Student: The site on cystatin-B is largely a face of beta strands, with greasy side chains beside charged ones and exposed backbone. How does a nanobody cover the former while giving the polar groups partners to replace water?

The target sequence is: MVKNKAEELAGKNFDEFTAVEFRSQVVAGMNYLIKVRVGGEEYVHLLVFQPLPYEGKPPVLIRIQTSKHRDDDLVPF

The starting nanobody is: QVQLVETGGGLVQAGGSLRLSCAASGRGVSRYLMAWFRQAPGTEREFVALIFPGGFPFYADSVKGRFVISRDNDKNMAYLQMNSLKSEDTAIYYCGAISAGGRGTVDSDSDIDYWGQGTQVTVSS

Predicted structure:
């Protein structure tokens, strides 16, 4: 589950977890960069890899950037 | 081009449950994020839930723990299971689709590519 993994990597629990923006990258599957609101004015950026659909594999949270603001640009990391 | 049709709305007592369905036709939905929004009279359409093509979901804080979004890409369906309904959940519920191959905001209705006609959910006290 993406939320649980994000909390594990961030080292804290999130009171909110609402996606507000995404961006995609074509790889051998799809990378999603997702801006998620995790508290009132606190955001994180997630990099989630989704394998090709017919492989039947679940998405994987690759990286997280914490302490982001709403207006921080969603850039590859 | 995608056409979306919502079903499953109706009248339910507070504390009850409803399951909404969103059927897509035209193109398949496997390359779309699927979302549910709702609009009560006199208010803006508000985000409810979102699910990526791979089945990982996100929720508005107001419905977290009560609503469950899901999808069946083979059947071109998205679903919203609504539990522990409250009078505040009364609204027209809309299904939306956003291309997963681009970028966009997902907690507002400005970047939704396709909308359904909506289905009324009324929660009586």
């Amino acid at each position: 589950m993406v939320k649980n993994k994000a909390e594990e990597l961030a080292g804290k629990n999130f009171d909110e977890f609402t996606a507000v923006e995404f961006r995609s990258q074509v790889v051998a599957g799809m990378n999603y960069l997702i801006k998620v609101r995790v508290g009132g004015e606190e955001y994180v950026h997630l990099l989630v890899f989704q394998p090709l659909p017919y492989e039947g594999k679940p998405p994987v949270l690759i990286r997280i950037q914490t302490s982001k603001h709403r207006d921080d640009d969603l850039v590859p990391f | 081009q995608v056409q979306l049709v919502e079903t499953g709305g109706g009248l339910v007592q507070a504390g009850g449950s409803l399951r909404l369905s969103c059927a897509a036709s035209g193109r398949g939905v496997s390359r779309y994020l699927m979302a549910w929004f709702r609009q009560a009279p006199g208010t803006e359409r508000e985000f409810v839930a979102l699910i990526f093509p791979g089945g990982f979901p996100f929720y508005a804080d107001s419905v977290k723990g009560r609503f469950v979004i899901s999808r069946d890409n083979d059947k071109n369906m998205a679903y919203l299971q609504m539990n522990s309904l409250k009078s505040e959940d009364t609204a027209i519920y809309y299904c939306g689709a956003i291309s997963a191959g681009g970028r966009g905001t997902v907690d507002s209705d400005s970047d939704i590519d396709y909308w359904g006609q909506g289905t009324q959910v009324t929660v009586s006290s």

Tutor: Its CDR2 lays aromatic rings on the sheet, while CDR3 pairs with the backbone of target V20, F22 and S24. Every structure and outcome here reflects how a computation sees the interface, with nothing measured in a lab. Numbering is sequential along each chain, without an antibody scheme. Mutations are always in the binder, the residues they touch are the target's, and the parent is the best design so far.

Student: In CDR2, F58 rests on target F17, A19, I34 and V36, and Y59 has a backbone hydrogen bond to T18. What do F58->L and Y59->W do to binding?

Tutor: Predicted binding becomes much weaker, so the parent stays. The variant has no reliable placement on the target. Leucine may underfill the ring's space, or tryptophan may crowd its surroundings.

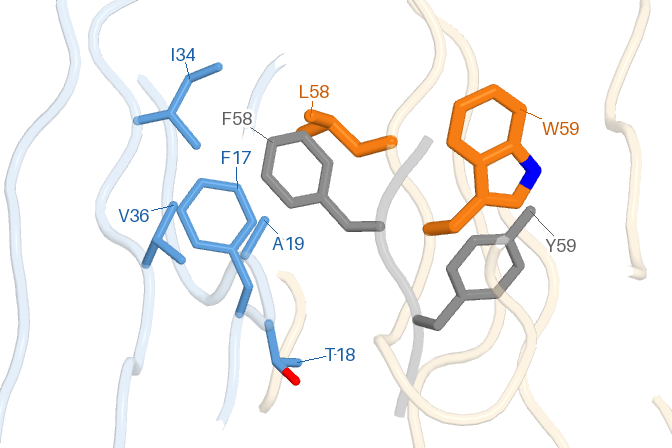
F58->L and Y59->W beside target F17, A19, I34 and V36, with old side chains gray, new ones orange and target residues blue. Each close-up shows one of several predicted models, with close polar atoms joined by dashes; the discussion ignores those that don't recur across predictions.

Student: In CDR3, the G101 backbone bonds to target S24, and T105 grazes V20 and E21. How would a variant with G101->H and T105->K fare?

Tutor: Likely better, and it becomes the parent. H101 trades the S24 bond for packing against M30, K105 stays peripheral, and binder D107 loses its salt bridge to target R37. Covering methionine plausibly helps, though neither mutation is tested alone.

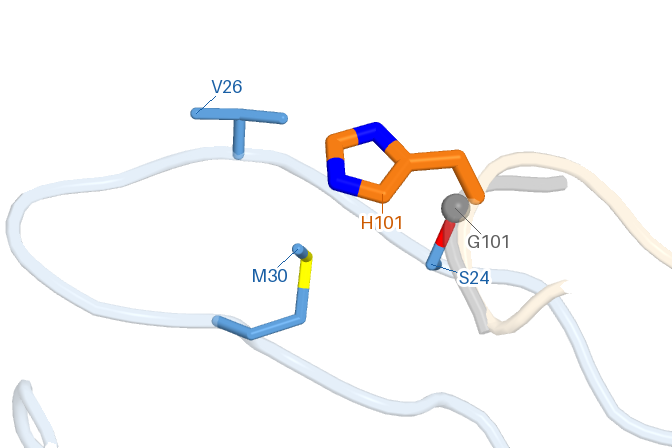
G101->H beside target S24, V26 and M30.

Student: Y59 bonds through its backbone to target T18, and S99 in CDR3 skims F22. Do Y59->N and S99->N make the binder less effective?

Tutor: No, it is predicted to be about equally effective, and the parent is kept. N59 preserves the bond, and N99 still only skims F22. That backbone bond apparently does not require tyrosine.

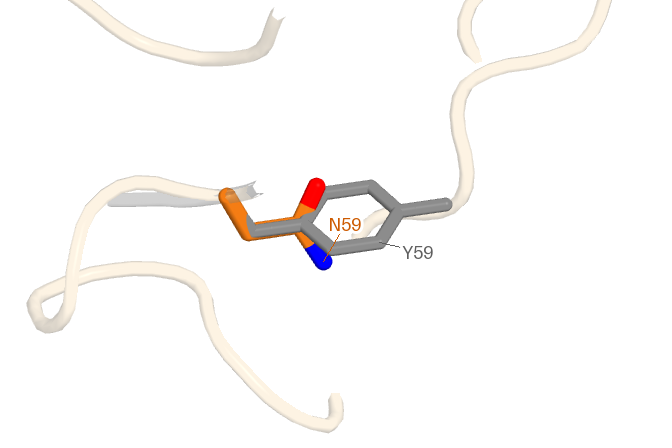
Y59->N, with no target residue near enough to be drawn.

Student: In CDR2, F52 lies against target F22, Y32 and I34, while G54 just reaches Q50 and P59. Are F52->M and G54->T positive, negative or null for affinity?

Tutor: Strongly negative in the prediction, with no convincing bound arrangement. Flexible methionine may poorly replace a flat ring among aromatics, or threonine may strain a loop shaped around glycine.

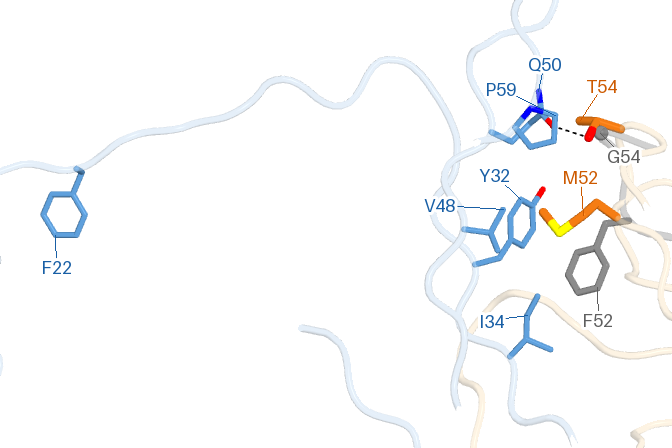
F52->M and G54->T beside target F22, Y32, I34, Q50 and P59.

Student: L50 in CDR2 brushes target A19, and the G102 backbone in CDR3 bonds to S24. Do L50->W and G102->E compromise binding?

Tutor: Yes, severely, as modelled, and no dependable complex emerges. Both add bulk, so tryptophan may not fit, or glutamate may disturb the close backbone pairing.

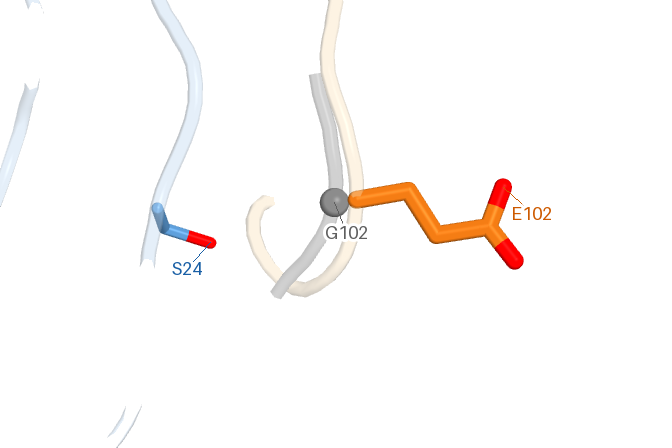
G102->E beside target S24.

Student: F56 in CDR2 contacts target V2, Y32, I34, V48 and P59, and F58 covers the patch around A19. How would binding shift with F56->Y and F58->Y?

Tutor: It is expected to weaken greatly, and the variant cannot be placed with confidence. Each ring gains only a hydroxyl, but burying one without a hydrogen-bond partner is costly, which could apply at either position.

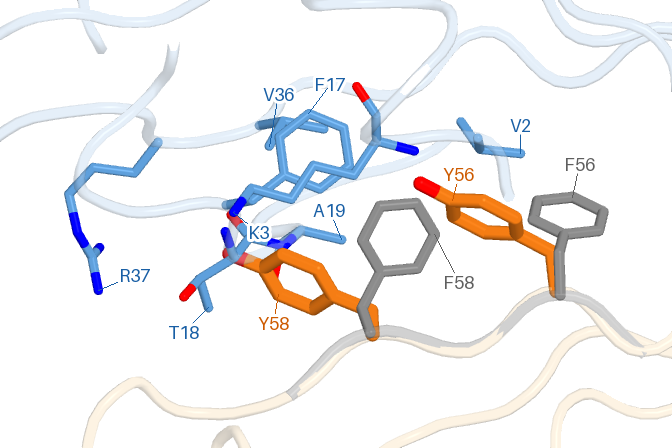
F56->Y and F58->Y, laid onto the parent's pose, beside target V2, F17, A19 and V36.

Student: L33 in CDR1 touches target F22. V106 in CDR3 sits on A19, V20 and F22 and pairs with the V20 backbone. What follows from L33->I and V106->L?

Tutor: Predicted binding becomes stronger, and both are carried forward. I33 still meets F22, L106 keeps valine's contacts and adds E21, and binder D107 regains its bridge to target R37. Leucine's longer reach may fit this strand better, though I33 could contribute.

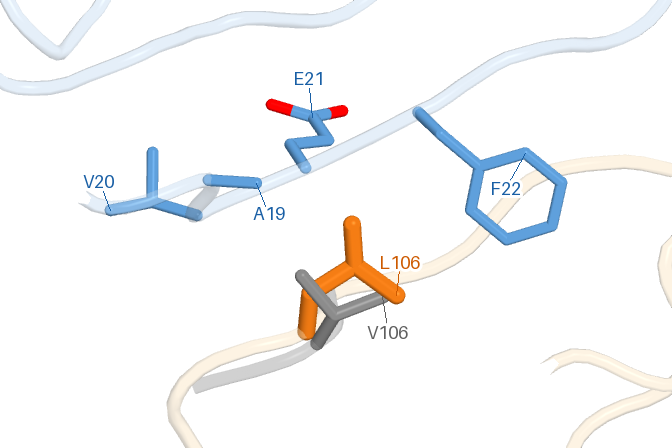
V106->L beside target A19, V20, E21 and F22.

Student: L50 lightly touches target A19, and L106 now spans A19 through F22. How would L50->I with L106->V fare against the parent?

Tutor: Likely worse. I50 remains marginal, while V106 keeps the backbone bond but loses E21. That fits a preference for leucine at 106, without clearing I50.

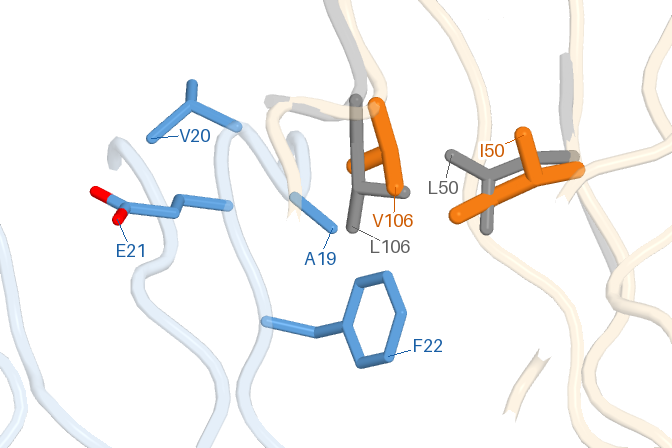
L106->V and L50->I beside target A19, V20, E21 and F22.

Student: I33 leans on target F22, and H101 on M30. Do I33->V and H101->N make the binder less effective?

Tutor: Yes, by prediction. V33 has no steady contact, N101 only grazes S24, and binder R103 loses a salt bridge that the parent makes with target D73. Both smaller side chains seem to fall short of their hydrophobic partners.

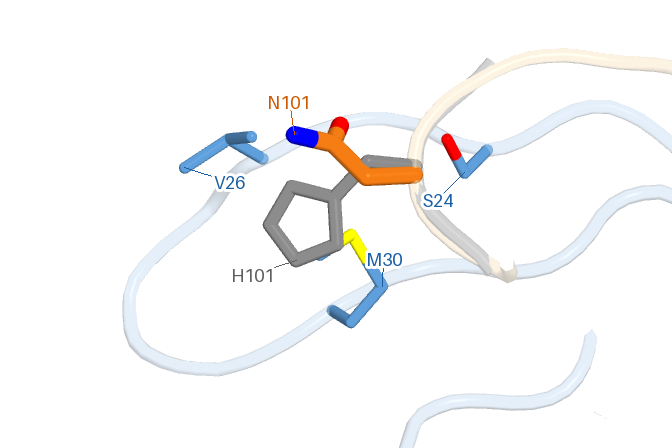
H101->N beside target S24, V26 and M30.

Student: V29 in CDR1 has no lasting target contact, while F56 touches V2, Y32, I34, V48 and P59. How do V29->F and F56->V rate for affinity?

Tutor: Positive, the prediction says, and this becomes the parent. F29 also makes no steady contact, and V56 keeps only V2 and P59. These contacts do not explain the gain, but a large ring at 56 appears dispensable.

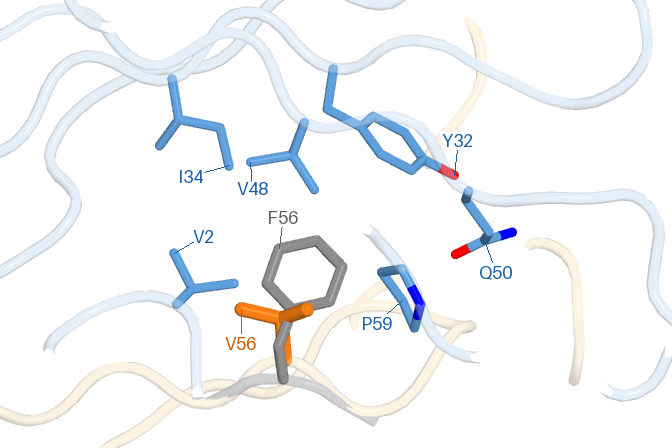
F56->V beside target V2, Y32, I34, V48 and P59.

Student: V56 meets target V2 and P59. D107 in CDR3 rests on V20 and now bridges to R37 and R70. Do V56->T and D107->Y compromise binding?

Tutor: Yes, the predicted loss is large. T56 keeps only V2, and Y107 moves onto T18, with the salt bridges gone. Binder F47 and Y59 lose their own hold on T18. Removing the charge facing the arginines probably hurts, and a more polar residue at 56 may add to it.

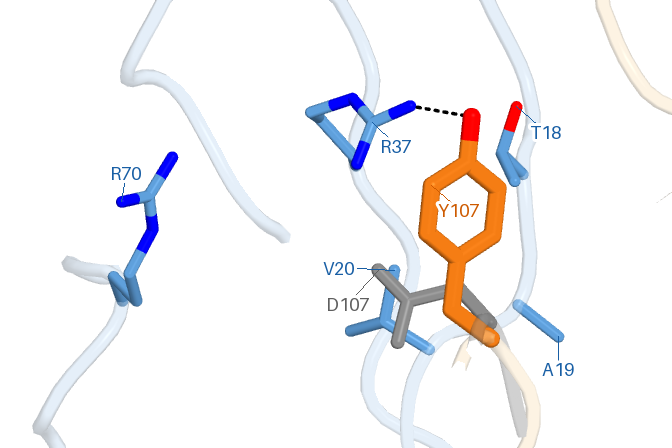
D107->Y beside target T18, V20, R37 and R70.

Student: I33 touches target F22, and L106 covers A19 through F22. How would binding shift on reverting both, with I33->L and L106->V?

Tutor: It is predicted to weaken. L33 still reaches F22, but V106 again gives up E21. Each comparison of valine with leucine at 106 favors the design with leucine, although another mutation always comes along.

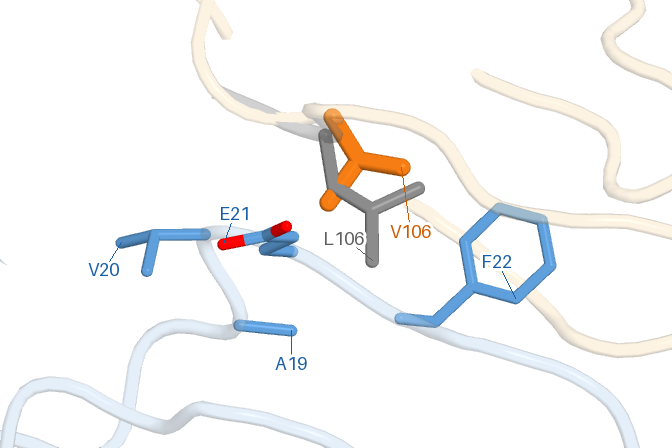
L106->V beside target A19, V20, E21 and F22.

Student: In this parent, the G54 backbone bonds to target Q50, and S99 grazes F22. What consequence do G54->R and S99->K have?

Tutor: Modelled binding becomes weaker. R54 keeps the bond, lies against Q50 and P59, and bonds to the backbone of P51 and K57, while K99 stays marginal. However, binder A100 loses its bond to target S24, and binder K64 comes near the like charge of target K3. Those costs may outweigh the added contacts.

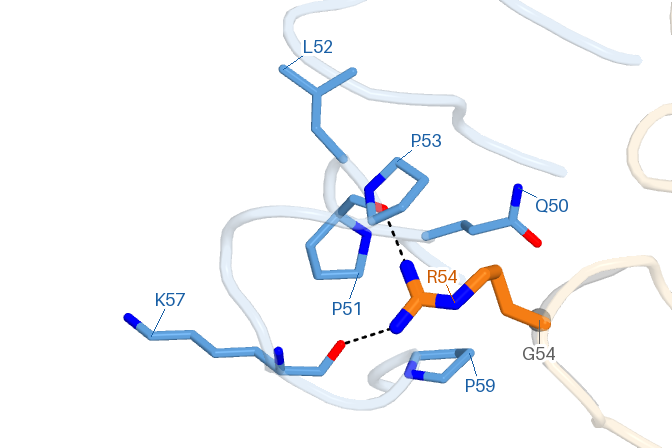
G54->R beside target Q50, P51, K57 and P59.

Student: Y59 has its backbone bond to target T18, and L106 lies along A19 through F22. How would the binder fare with Y59->F and L106->W?

Tutor: Likely far worse than the parent. W106 keeps leucine's contacts and bonds to the A19 backbone, and binder K105 settles against target E21. But F59 loses the T18 bond, and binder D107 loses target R37. Since asparagine at 59 appears tolerated, I suspect the bulky indole displaces its neighbors, though F59 may share the blame.

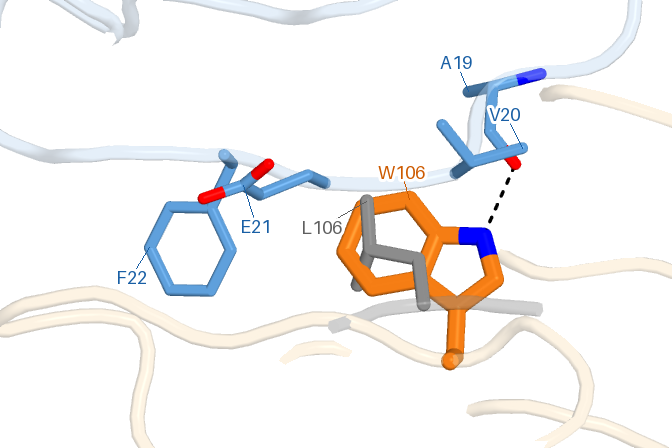
L106->W beside target A19, V20, E21 and F22.

Student: V56 touches target V2 and P59. R103 in CDR3 bridges to E21 and D73 while lying against the like-charged R23. Do V56->Y and R103->V make the binder less effective?

Tutor: Yes, far less, as computed. Y56 adds V48, but V103 keeps only R23, and binder G54 and A100 lose their bonds to target Q50 and S24. The missing salt bridges are a likely cause, though tyrosine at 56 also features in an earlier large loss.

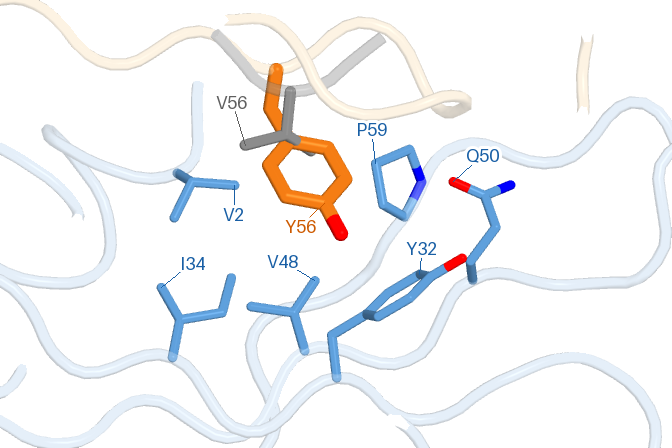
V56->Y beside target V2, V48, Q50 and P59.

Student: G54 bonds to target Q50, and R103 pairs with E21 and D73. How do G54->S and R103->K rate for affinity?

Tutor: Strongly negative, as predicted. S54 adds a hydrogen bond to Q50 and packing with Q50 and P59. K103 still touches R23 but loses both bridges despite its charge, so arginine's broad guanidinium may be needed to span the acids. Serine is not cleared, since every variant replacing G54 does worse.

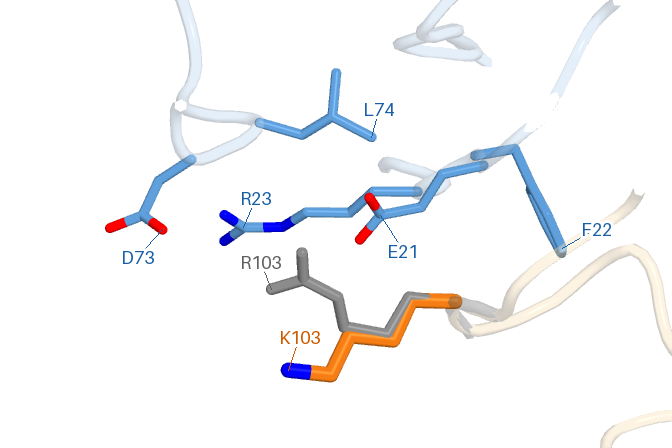
R103->K beside target E21, R23 and D73.

Student: Which design is best overall?

Tutor: The one carrying V29->F, L33->I, F56->V, G101->H, T105->K and V106->L. It is predicted to bind far better than the start, with a confidently modelled interface.

Its sequence is: QVQLVETGGGLVQAGGSLRLSCAASGRGFSRYIMAWFRQAPGTEREFVALIFPGGVPFYADSVKGRFVISRDNDKNMAYLQMNSLKSEDTAIYYCGAISAHGRGKLDSDSDIDYWGQGTQVTVSS

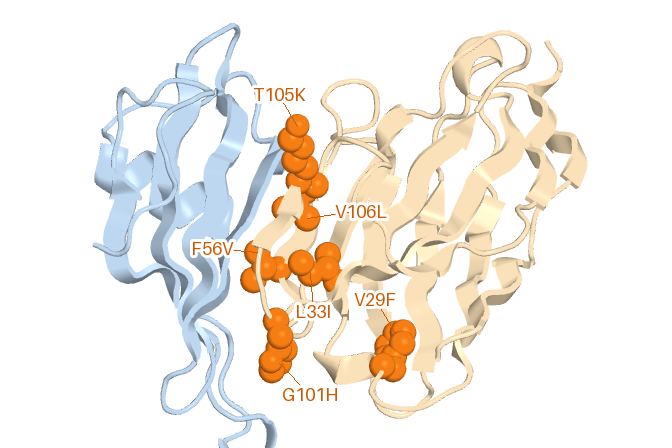
The final complex, with the target pale blue, the binder pale orange and side chains that differ from the start as orange spheres.

Student: What does this target want from a binder?

Tutor: Paired mutations make single preferences inferences, but the predictions favor phenylalanines at binder 52 and 58 over the hydrophobic face around target F22, I34 and A19. Around them, they favor moderate sizes: isoleucine at 33, valine at 56, leucine at 106, and histidine at 101 against target M30. They also favor keeping binder G102, G104 and L106 paired with the target backbone, arginine at 103 facing target E21 and D73, and aspartate at 107 facing target R37 and R70.

They argue against adding hydroxyls to the CDR2 rings, replacing glycine at 54 or 102, and putting tryptophan at 50 or 106. Extra contacts tend not to pay when they cost existing backbone bonds or the salt bridges of binder R103.